# A nanobody against a DUF1854 protein, mutation by mutation

Our target is a DUF1854 domain-containing protein from Candidatus Firestonebacteria.

Here is the target sequence: MNILDPKKIKIEKDLKGSLVLNAGDGKKYQRVSFILLFPFTDTENYISAVIKNGAEYNEIGIIEHIKDLPGKIRGFVKEDLKLRYFVPEIRDIRSIATKYWFHEFDVITDRGEKKFYLRNVREGVRFKTDSSIVITDMEKNRYKIPDYRRLSSKARTELDRILL

And here is the starting nanobody, numbered sequentially along its chain: QVQLVESGGGLVQAGGSLRLSCAASGSSISGYLMGWYRQAPGKQREVVATSLSESFIAYADSVKGRFTISRDNDKNTVDLQMNNLKPEDTADYYCRALELDGIYGGGDYWGQGTQVTVSS

The two are predicted to dock like this:
């Protein structure tokens, strides 16, 4: 098990916003993701750094304690974990526009306004219960509606139009 | 879809050893964070050990040095070797497969569990 030295780690973003990791081994790792080994119970310890290749991944190393990272580096790791493990909540739907084969969602979330695109509503919009919905966009980002029935009348009408 | 079947539980004396095995079917475990969890009567389920790969492994503090998790992606199995067992290790033990791509919309599968009882 390769434990990364927190004093030797460098992280930066490339032109596309992906994370680039220098692990202190003389290599730069492109498009790095961070995975919790204890998701839901420990968000600050045993964080694996990996590169995902389809269903497989290349292992870089493990960060034992996020608090040992310098503040800027810790911020990059925390941001990646937040995007992966904390799904934005849709509070309102301003519009859903159909453009050829795509649906453009213009929504208000707990993290601000978002526009995203779906190609296939049947695959991208899934009920988890009779009223809770998870939406996966074309870029594989996820959004949740905890209770469809609590949306405004306008928002429900917009969503019903494409679901029905 | 992943189906998980645990085996190897039973009654053992304190200080003894048991090996639990989790056999997966329906899909390869290579894309999953595999784990062993346990739940004693009246208590919340807790993590025991997890494995992202054969080498990317984490243990709960209460089992470090006594338990060893191992996975075999070719055999599609995840085992838990439990040594120096204590009465407080008595619990139902569960195998879990958590898909890496997403916590909400990705797969999160549990086995039915296997009982471990450690007598004093």
């Amino acid at each position: 098990m390769n434990i990364l030295d927190p004093k030797k780690i460098k992280i930066e973003k490339d032109l596309k916003g992906s994370l680039v990791l220098n692990a202190g081994d003389g290599k730069k790792y492109q498009r790095v993701s961070f995975i919790l080994l204890f998701p839901f119970t420990d968000t600050e310890n045993y964080i694996s750094a990996v590169i995902k290749n389809g269903a497989e991944y290349n292992e870089i190393g493990i960060i034992e304690h996020i608090k040992d990272l310098p503040g800027k580096i810790r911020g990059f790791v925390k941001e990646d974990l937040k995007l992966r493990y904390f799904v934005p909540e849709i509070r309102d739907i301003r519009s859903i526009a159909t453009k050829y084969w795509f649906h453009e969602f213009d929504v208000i979330t707990d993290r601000g306004e978002k526009k995203f695109y779906l190609r296939n509503v049947r695959e991208g919009v899934r009920f988890k219960t009779d009223s809770s919905i998870v939406i996966t966009d074309m870029e594989k980002n996820r959004y949740k509606i905890p209770d469809y029935r609590r949306l405004s009348s306008k928002a429900r009408t917009e969503l019903d139009r494409i679901l029905l | 879809q992943v189906q998980l079947v645990e085996s190897g539980g039973g009654l053992v004396q304190a200080g003894g050893s048991l090996r639990l095995s989790c056999a997966a079917s329906g899909s390869s475990i290579s894309g999953y964070l595999m784990g062993w969890y346990r739940q004693a009567p009246g208590k919340q389920r807790e993590v025991v050990a997890t494995s992202l790969s054969e080498s990317f492994i984490a243990y709960a503090d209460s089992v470090k040095g006594r338990f060893t998790i191992s996975r075999d992606n070719d055999k599609n199995t995840v085992d838990l070797q439990m040594n120096n067992l204590k009465p407080e290790d008595t619990a139902d033990y569960y195998c879990r497969a958590l898909e890496l791509d997403g916590i909400y919309g990705g797969g999160d599968y549990w086995g039915q569990g296997t009982q471990v009882t450690v007598s004093s």

All the structures and effects we discuss are computed predictions, and none has been checked at the bench.

## 1. T50W+F56K

We begin in the nanobody's CDR2 loop with T50W+F56K, which is predicted to impair binding. In the parent sequence, our best design so far, T50 hydrogen-bonds to the backbone of target L37 and rests against target F38. Nanobody F56 lies across the target's S48, E59, G61 and I62. The variant has no reliable pose, so we can only infer the trouble: tryptophan may crowd the first site, or lysine may cover the second poorly. We keep the parent.

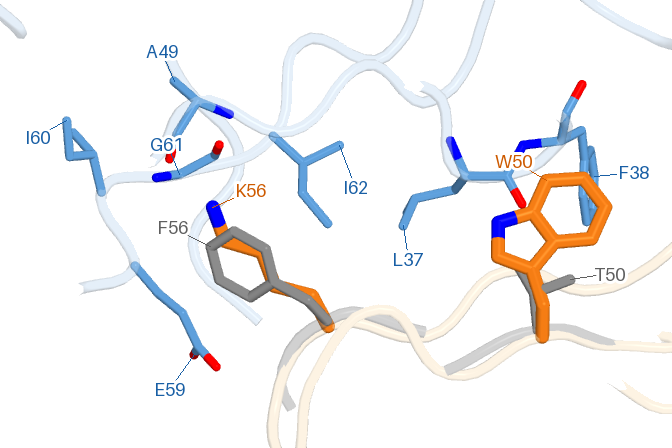
T50W+F56K is overlaid on the parent's pose near target L37, F38, E59 and I62, with old side chains gray, new ones orange and target residues blue. Here and below, any dashes link polar atoms that lie close in one sampled model; some don't hold up in repeat predictions, and the text doesn't count them.

## 2. T50R+L100Y+D101Q

The next step, T50R+L100Y+D101Q, is expected to hurt badly. Arginine replaces the small hydroxyl-bearing side chain beside target L37. In CDR3, tyrosine enlarges a residue that touches target Y57, and glutamine removes the charge that forms a salt bridge with target K52. With no dependable placement for the variant, we cannot divide the blame, and all three are dropped.

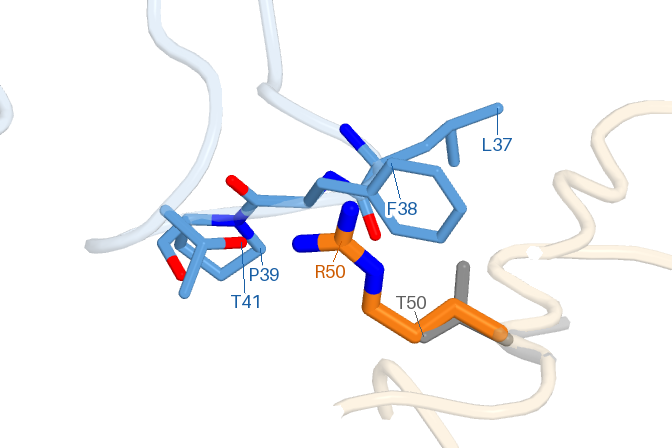
T50R is superimposed on the parent's pose beside target L37, F38, P39 and T41.

## 3. S30P+A58S

S30P+A58S is predicted to diminish binding sharply. Nanobody S30, in CDR1, has no lasting contact, whereas A58, in CDR2, nestles against the target's L37, F38 and Y46. The variant's position is uncertain. Perhaps proline distorts CDR1, or perhaps a hydroxyl is costly among those hydrophobic neighbors. The parent stays.

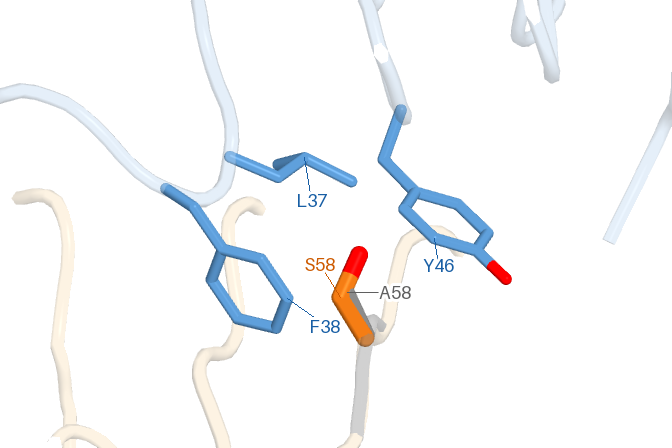
A58S is laid onto the parent's pose among target L37, F38 and Y46.

## 4. S55A+F56Y

Now take S55A+F56Y, two CDR2 mutations that together are predicted to impair binding severely. Alanine lacks the hydroxyl that S55 offers to target E59, while tyrosine adds one to the ring lying over target G61 and I62. Either could matter, but no trustworthy pose emerges to tell us. Neither is kept.

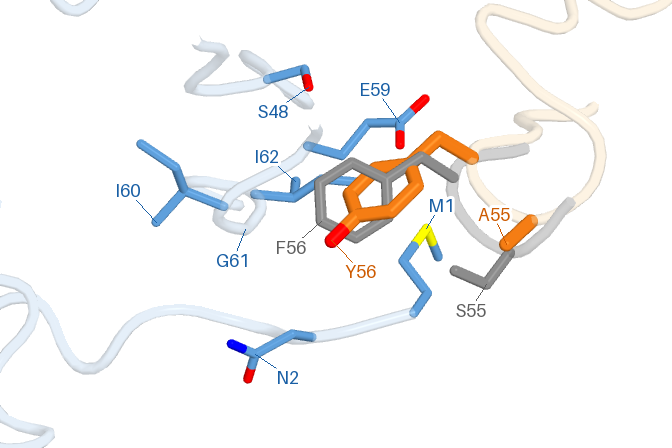
S55A+F56Y is shown with target S48, E59, G61 and I62.

## 5. T50S

On its own, T50S is predicted to leave binding essentially unchanged. Serine preserves the hydrogen bond to target L37's backbone and the contact with target F38, and it also packs against L37. So threonine's methyl group looks dispensable when the hydroxyl remains. With nothing gained, we stay with T50.

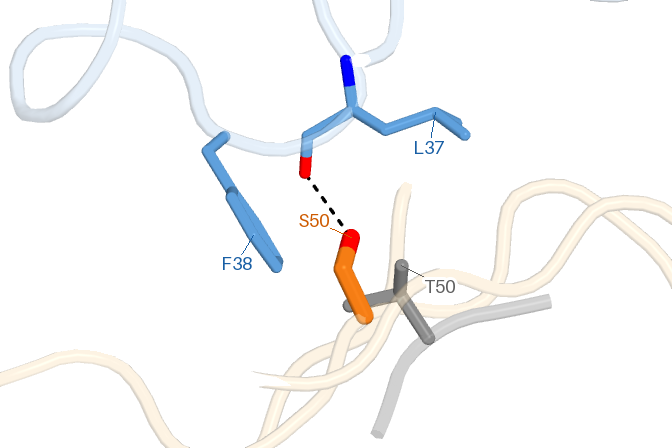
T50S is drawn next to target L37 and F38.

## 6. S30A+Y104L

S30A+Y104L is predicted to improve binding. Nanobody position 30 makes no persistent contact as either residue. In CDR3, leucine touches target V87 just as tyrosine did, and nearby L100 picks up target I35. A smaller nonpolar residue may let the loop settle better, though these contacts do not tell us which mutation is responsible. Both enter the parent sequence.

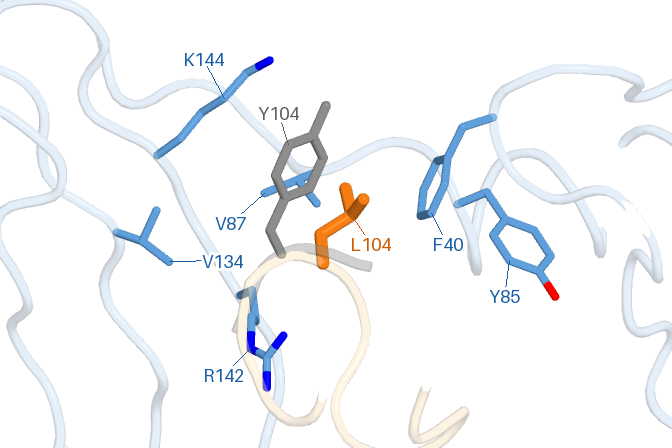
Y104L is shown with the target's Y85, V87, V134 and R142.

## 7. S55N

With S55N, binding is predicted to stay about the same. The serine's hydrogen bond to target E59 disappears, and asparagine only grazes target M1 and E59. Notice what this suggests: that particular bond is not essential, at least with a polar replacement. The parent retains serine.

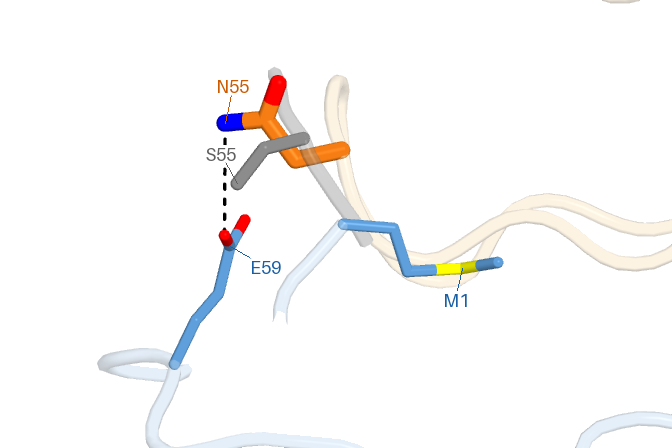
S55N appears beside target M1 and E59.

## 8. F56L

F56L is predicted to boost binding. Leucine covers the same target residues as phenylalanine: S48, E59, G61 and I62. The contacts change over in CDR3, where I103 gains target V134 and R142, and L104 trades target V87 for K128. One reading is that a more compact hydrophobic side chain fills the CDR2 site while letting the nanobody seat itself differently. L56 joins the parent sequence.

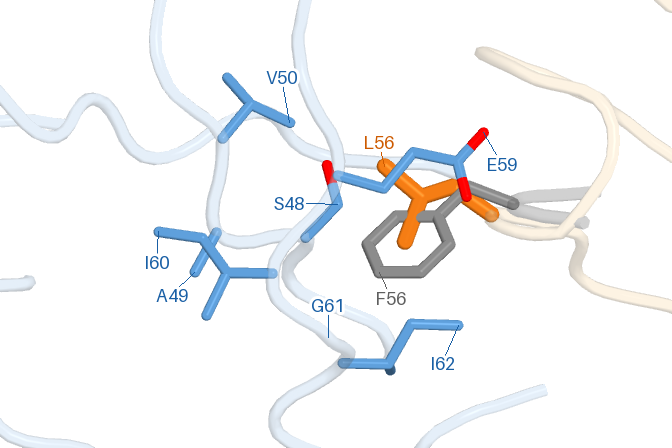
F56L is shown against target S48, E59, G61 and I62.

## 9. L52Y

Also in CDR2, L52Y is expected to hurt a great deal. In the parent, this leucine packs against target I35 and Y57, and with tyrosine there is no longer a convincing pose. Here we have a single mutation, so the loss belongs to this position. The likely problem is a rigid ring with a polar tip in a hydrophobic space that fits leucine. L52 stays.

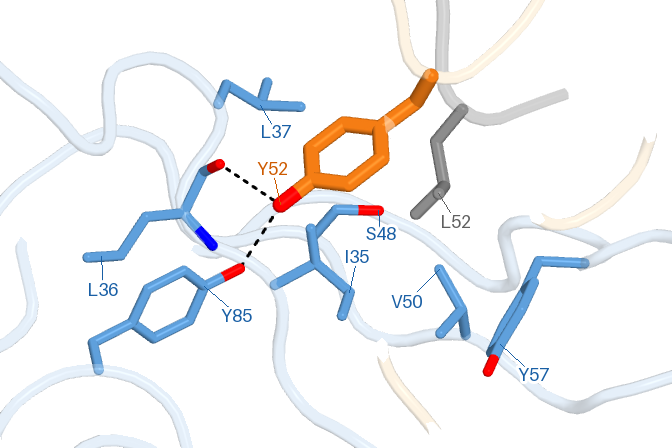
L52Y is drawn among target I35, L37, V50 and Y57.

## 10. A30N

A30N is predicted to make little difference to binding. By now the parent's A30 touches target E56. Asparagine gives up that contact, and nanobody I103 loses target V134 and R142. Apparently these contacts are not decisive by themselves. We continue with alanine.

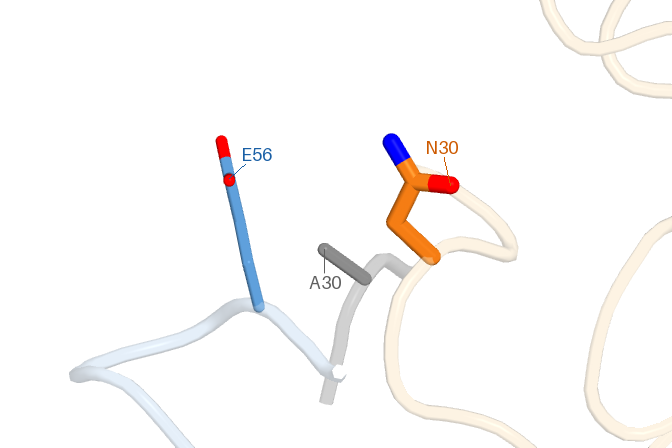
A30N is shown near target E56.

## 11. L56N+I57M+L100I

The combination L56N+I57M+L100I is predicted to diminish binding. Nanobody N56 hydrogen-bonds to target S48 and still touches E59 and I62, but loses G61. At nanobody position 57, methionine merely brushes the target, as isoleucine did. I100 keeps target I35 and adds Y57. Elsewhere, the nanobody gains packing on target L37 and P39 and loses it on R142.

So a new hydrogen bond and extra contacts need not add up to a better design. Losing hydrophobic cover at position 56 is a plausible cause, but it is not isolated here. The parent is unchanged.

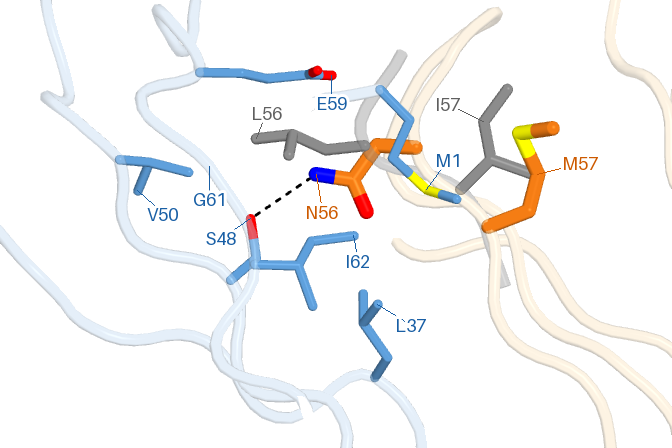
L56N+I57M is shown with target M1, L37, S48, E59 and I62.

## 12. L33Y

In CDR1, L33Y is predicted to impair binding heavily. The parent's leucine sits against target L37 and P39, on the loop that CDR2 also grips. The tyrosine variant cannot be placed with confidence. As at nanobody position 52, the larger ring probably does not fit a close hydrophobic contact, and we keep leucine.

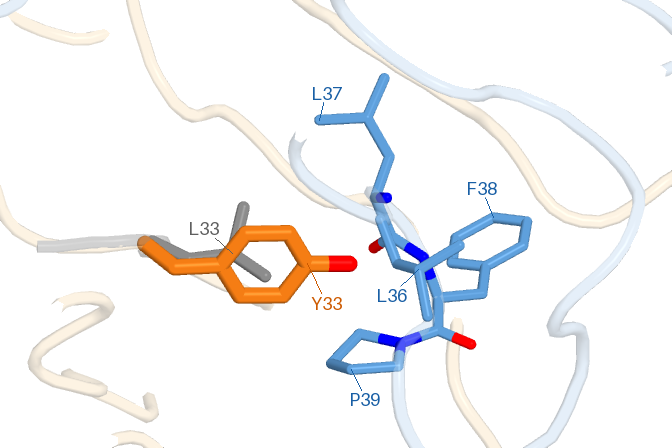
L33Y is overlaid on the parent's pose alongside target L36, L37, F38 and P39.

## 13. T50L+I57W

For T50L+I57W, the prediction is greatly diminished binding. Leucine cannot make T50's side-chain hydrogen bond to target L37, and tryptophan adds bulk where nanobody I57 only skims target M1, L37 and I62. No reliable pose results, and the pair is discarded. Every larger replacement for T50 has now fared poorly, always alongside other mutations, while serine is tolerated. That hints at a need for a small hydroxyl-bearing residue.

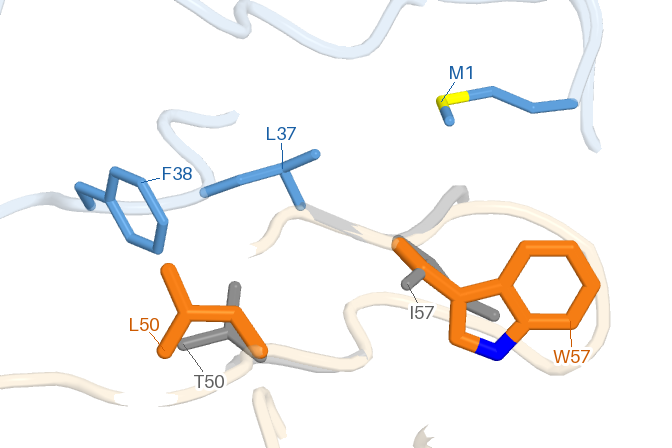
T50L+I57W is superimposed on the parent's pose near target M1, L37 and F38.

## 14. A30V+A58L+L104F

A30V+A58L+L104F enlarges three nanobody side chains and is expected to hurt. V30 adds target A55 to its contact with E56, and L58 keeps target L37, F38 and Y46. F104 spreads beyond target K128 and V134 to S132, I133, K144 and P146.

But look at CDR2: S53 loses its hydrogen bond to target E59, and L56 slips off target S48 and G61. The added bulk may be levering that loop out of position, although we cannot say which mutation does it. None is carried forward.

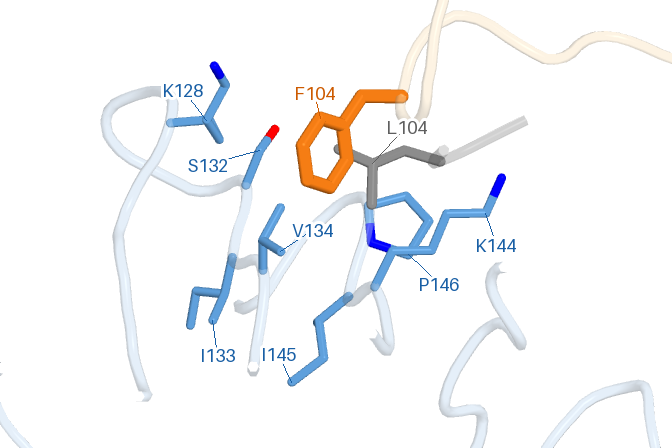
L104F is drawn with target K128, S132, V134, K144 and P146.

## 15. S55A+R96F+I103L

S55A+R96F+I103L is predicted to impair binding substantially. Nanobody A55 loses the hydrogen bond to target E59. In CDR3, F96 packs on target F40 as arginine did, while L103 leaves target V134 and R142 and makes only glancing contact with R84. Nanobody Y37, L98 and L100 gain contacts with target F40, P39 and Y57, respectively.

The contacts do not readily explain so large a drop, since similar losses were tolerated in steps 7 and 10. Both variants carrying S55A have done badly, but neither tests it alone. We keep the parent.

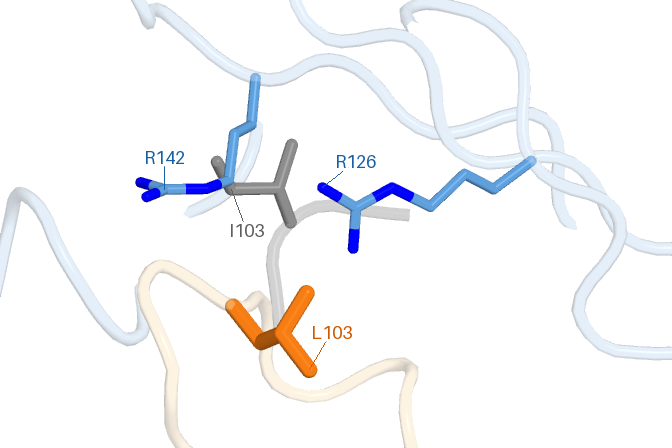
I103L is shown near target R126 and R142, with the parent laid onto the variant's pose.

## 16. S55R+L100E+G106P

S55R+L100E+G106P is expected to help. Nanobody R55 packs against target E59 and hydrogen-bonds to it through the backbone, and its neighbor E54 gains a backbone hydrogen bond there too. Despite the opposite charges, R55 shows no salt bridge. E100 exchanges leucine's contact with target I35 for salt bridges to K52 and R84 and a hydrogen bond to Y57. Nanobody I103 moves from target V134 and R142 to F40 and Y85.

P106, like the glycine before it, makes no stable contact, though it may stiffen CDR3. Matching an acid to two basic residues is an attractive explanation, but the credit belongs to the three mutations together. All become part of the parent sequence.

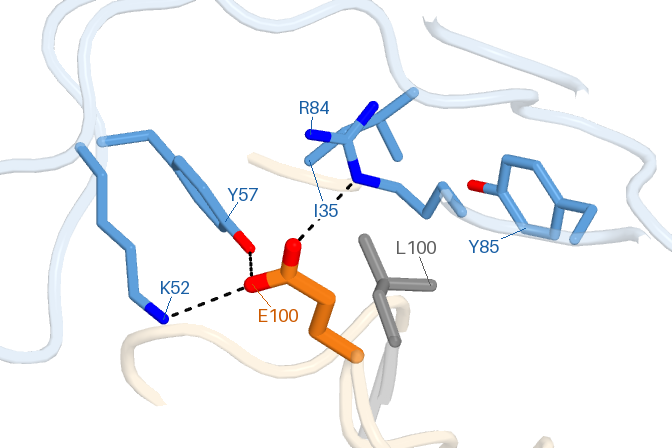
L100E is shown among target I35, K52, Y57, R84 and Y85.

## 17. L56E+A58K

Back in CDR2, L56E+A58K is predicted to diminish binding drastically. Both mutations put a charge where the parent has nonpolar packing. The glutamate would lie by target I62 and the like-charged E59, and the lysine would have to fit against target L37, F38 and Y46. That is an inference from the parent, because the variant has no credible pose. Both are dropped.

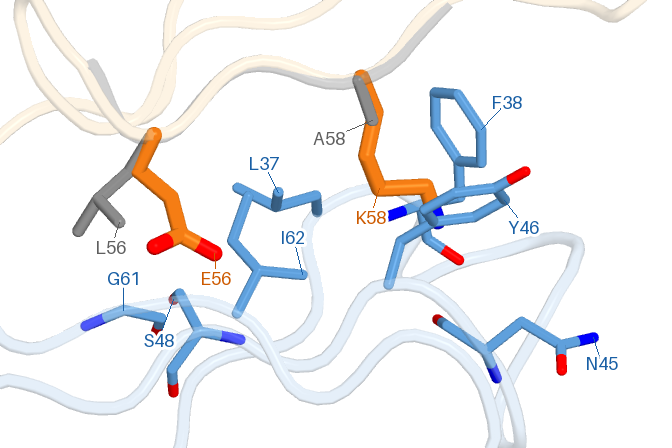
L56E+A58K is laid onto the parent's pose with target L37, F38, Y46, S48, G61 and I62.

## 18. L52V+L104D

L52V+L104D is expected to hurt severely, and its placement is uncertain. Valine shortens the side chain that reaches target I35 and Y57. Aspartate replaces a leucine that packs on target V87, K128, V134 and R142. The basic neighbors might seem to invite an acid, but the two valines probably favor a nonpolar partner. Either mutation could account for the loss, and the parent stands.

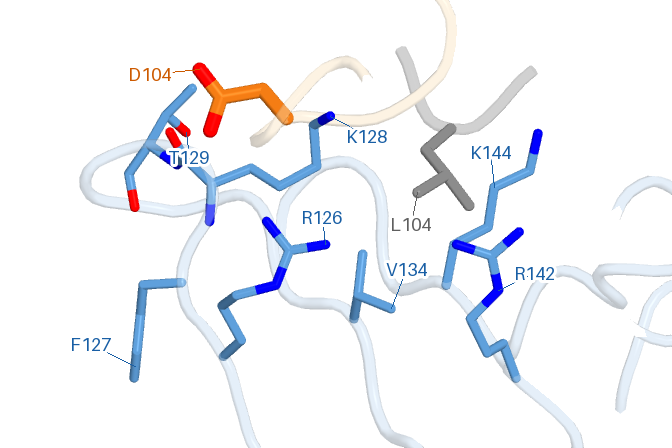
L104D is overlaid on the parent's pose near target K128, V134, R142 and K144.

## What the predictions favor

The best design comes from step 16 and carries S30A+S55R+F56L+L100E+Y104L+G106P. It is predicted to bind far better than the starting nanobody, with moderate confidence in the modelled interface.

Its sequence is: QVQLVESGGGLVQAGGSLRLSCAASGSSIAGYLMGWYRQAPGKQREVVATSLSERLIAYADSVKGRFTISRDNDKNTVDLQMNNLKPEDTADYYCRALEEDGILGPGDYWGQGTQVTVSS

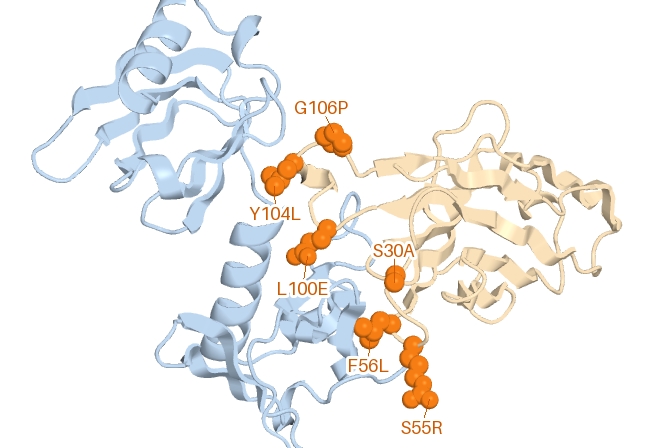
The whole final complex shows the target in pale blue, the nanobody in pale orange and the side chains that differ from the start as orange spheres.

So what does this target want? Around its L37, F38 and P39, the predictions favor a close fit from modest side chains: leucine at nanobody position 33, threonine or serine at 50 to reach the target backbone, and alanine at 58. On the neighboring strands, they favor leucine at nanobody positions 52 and 56, with positions 53 to 55 hydrogen-bonding to target E59. Position 55 accepts several polar residues, and position 30 tolerates alanine or asparagine.

In CDR3, the favored design pairs acids with the target's basic residues: E100 with K52 and R84, and D101 with R142. It keeps hydrophobic side chains at 103 and 104, against target F40, Y85, V87 and V134, while nanobody R96 and L98 also pack on F40.

The clearest thing to avoid is tyrosine at nanobody position 33 or 52. More tentatively, because these mutations came in combinations, the predictions disfavor bulk at 50 and 58, polar or charged residues at 56 and 58, alanine at 55 and an acid at 104. Throughout, they favor side chains that fit their site and leave CDR2 seated over those that simply touch more of the target.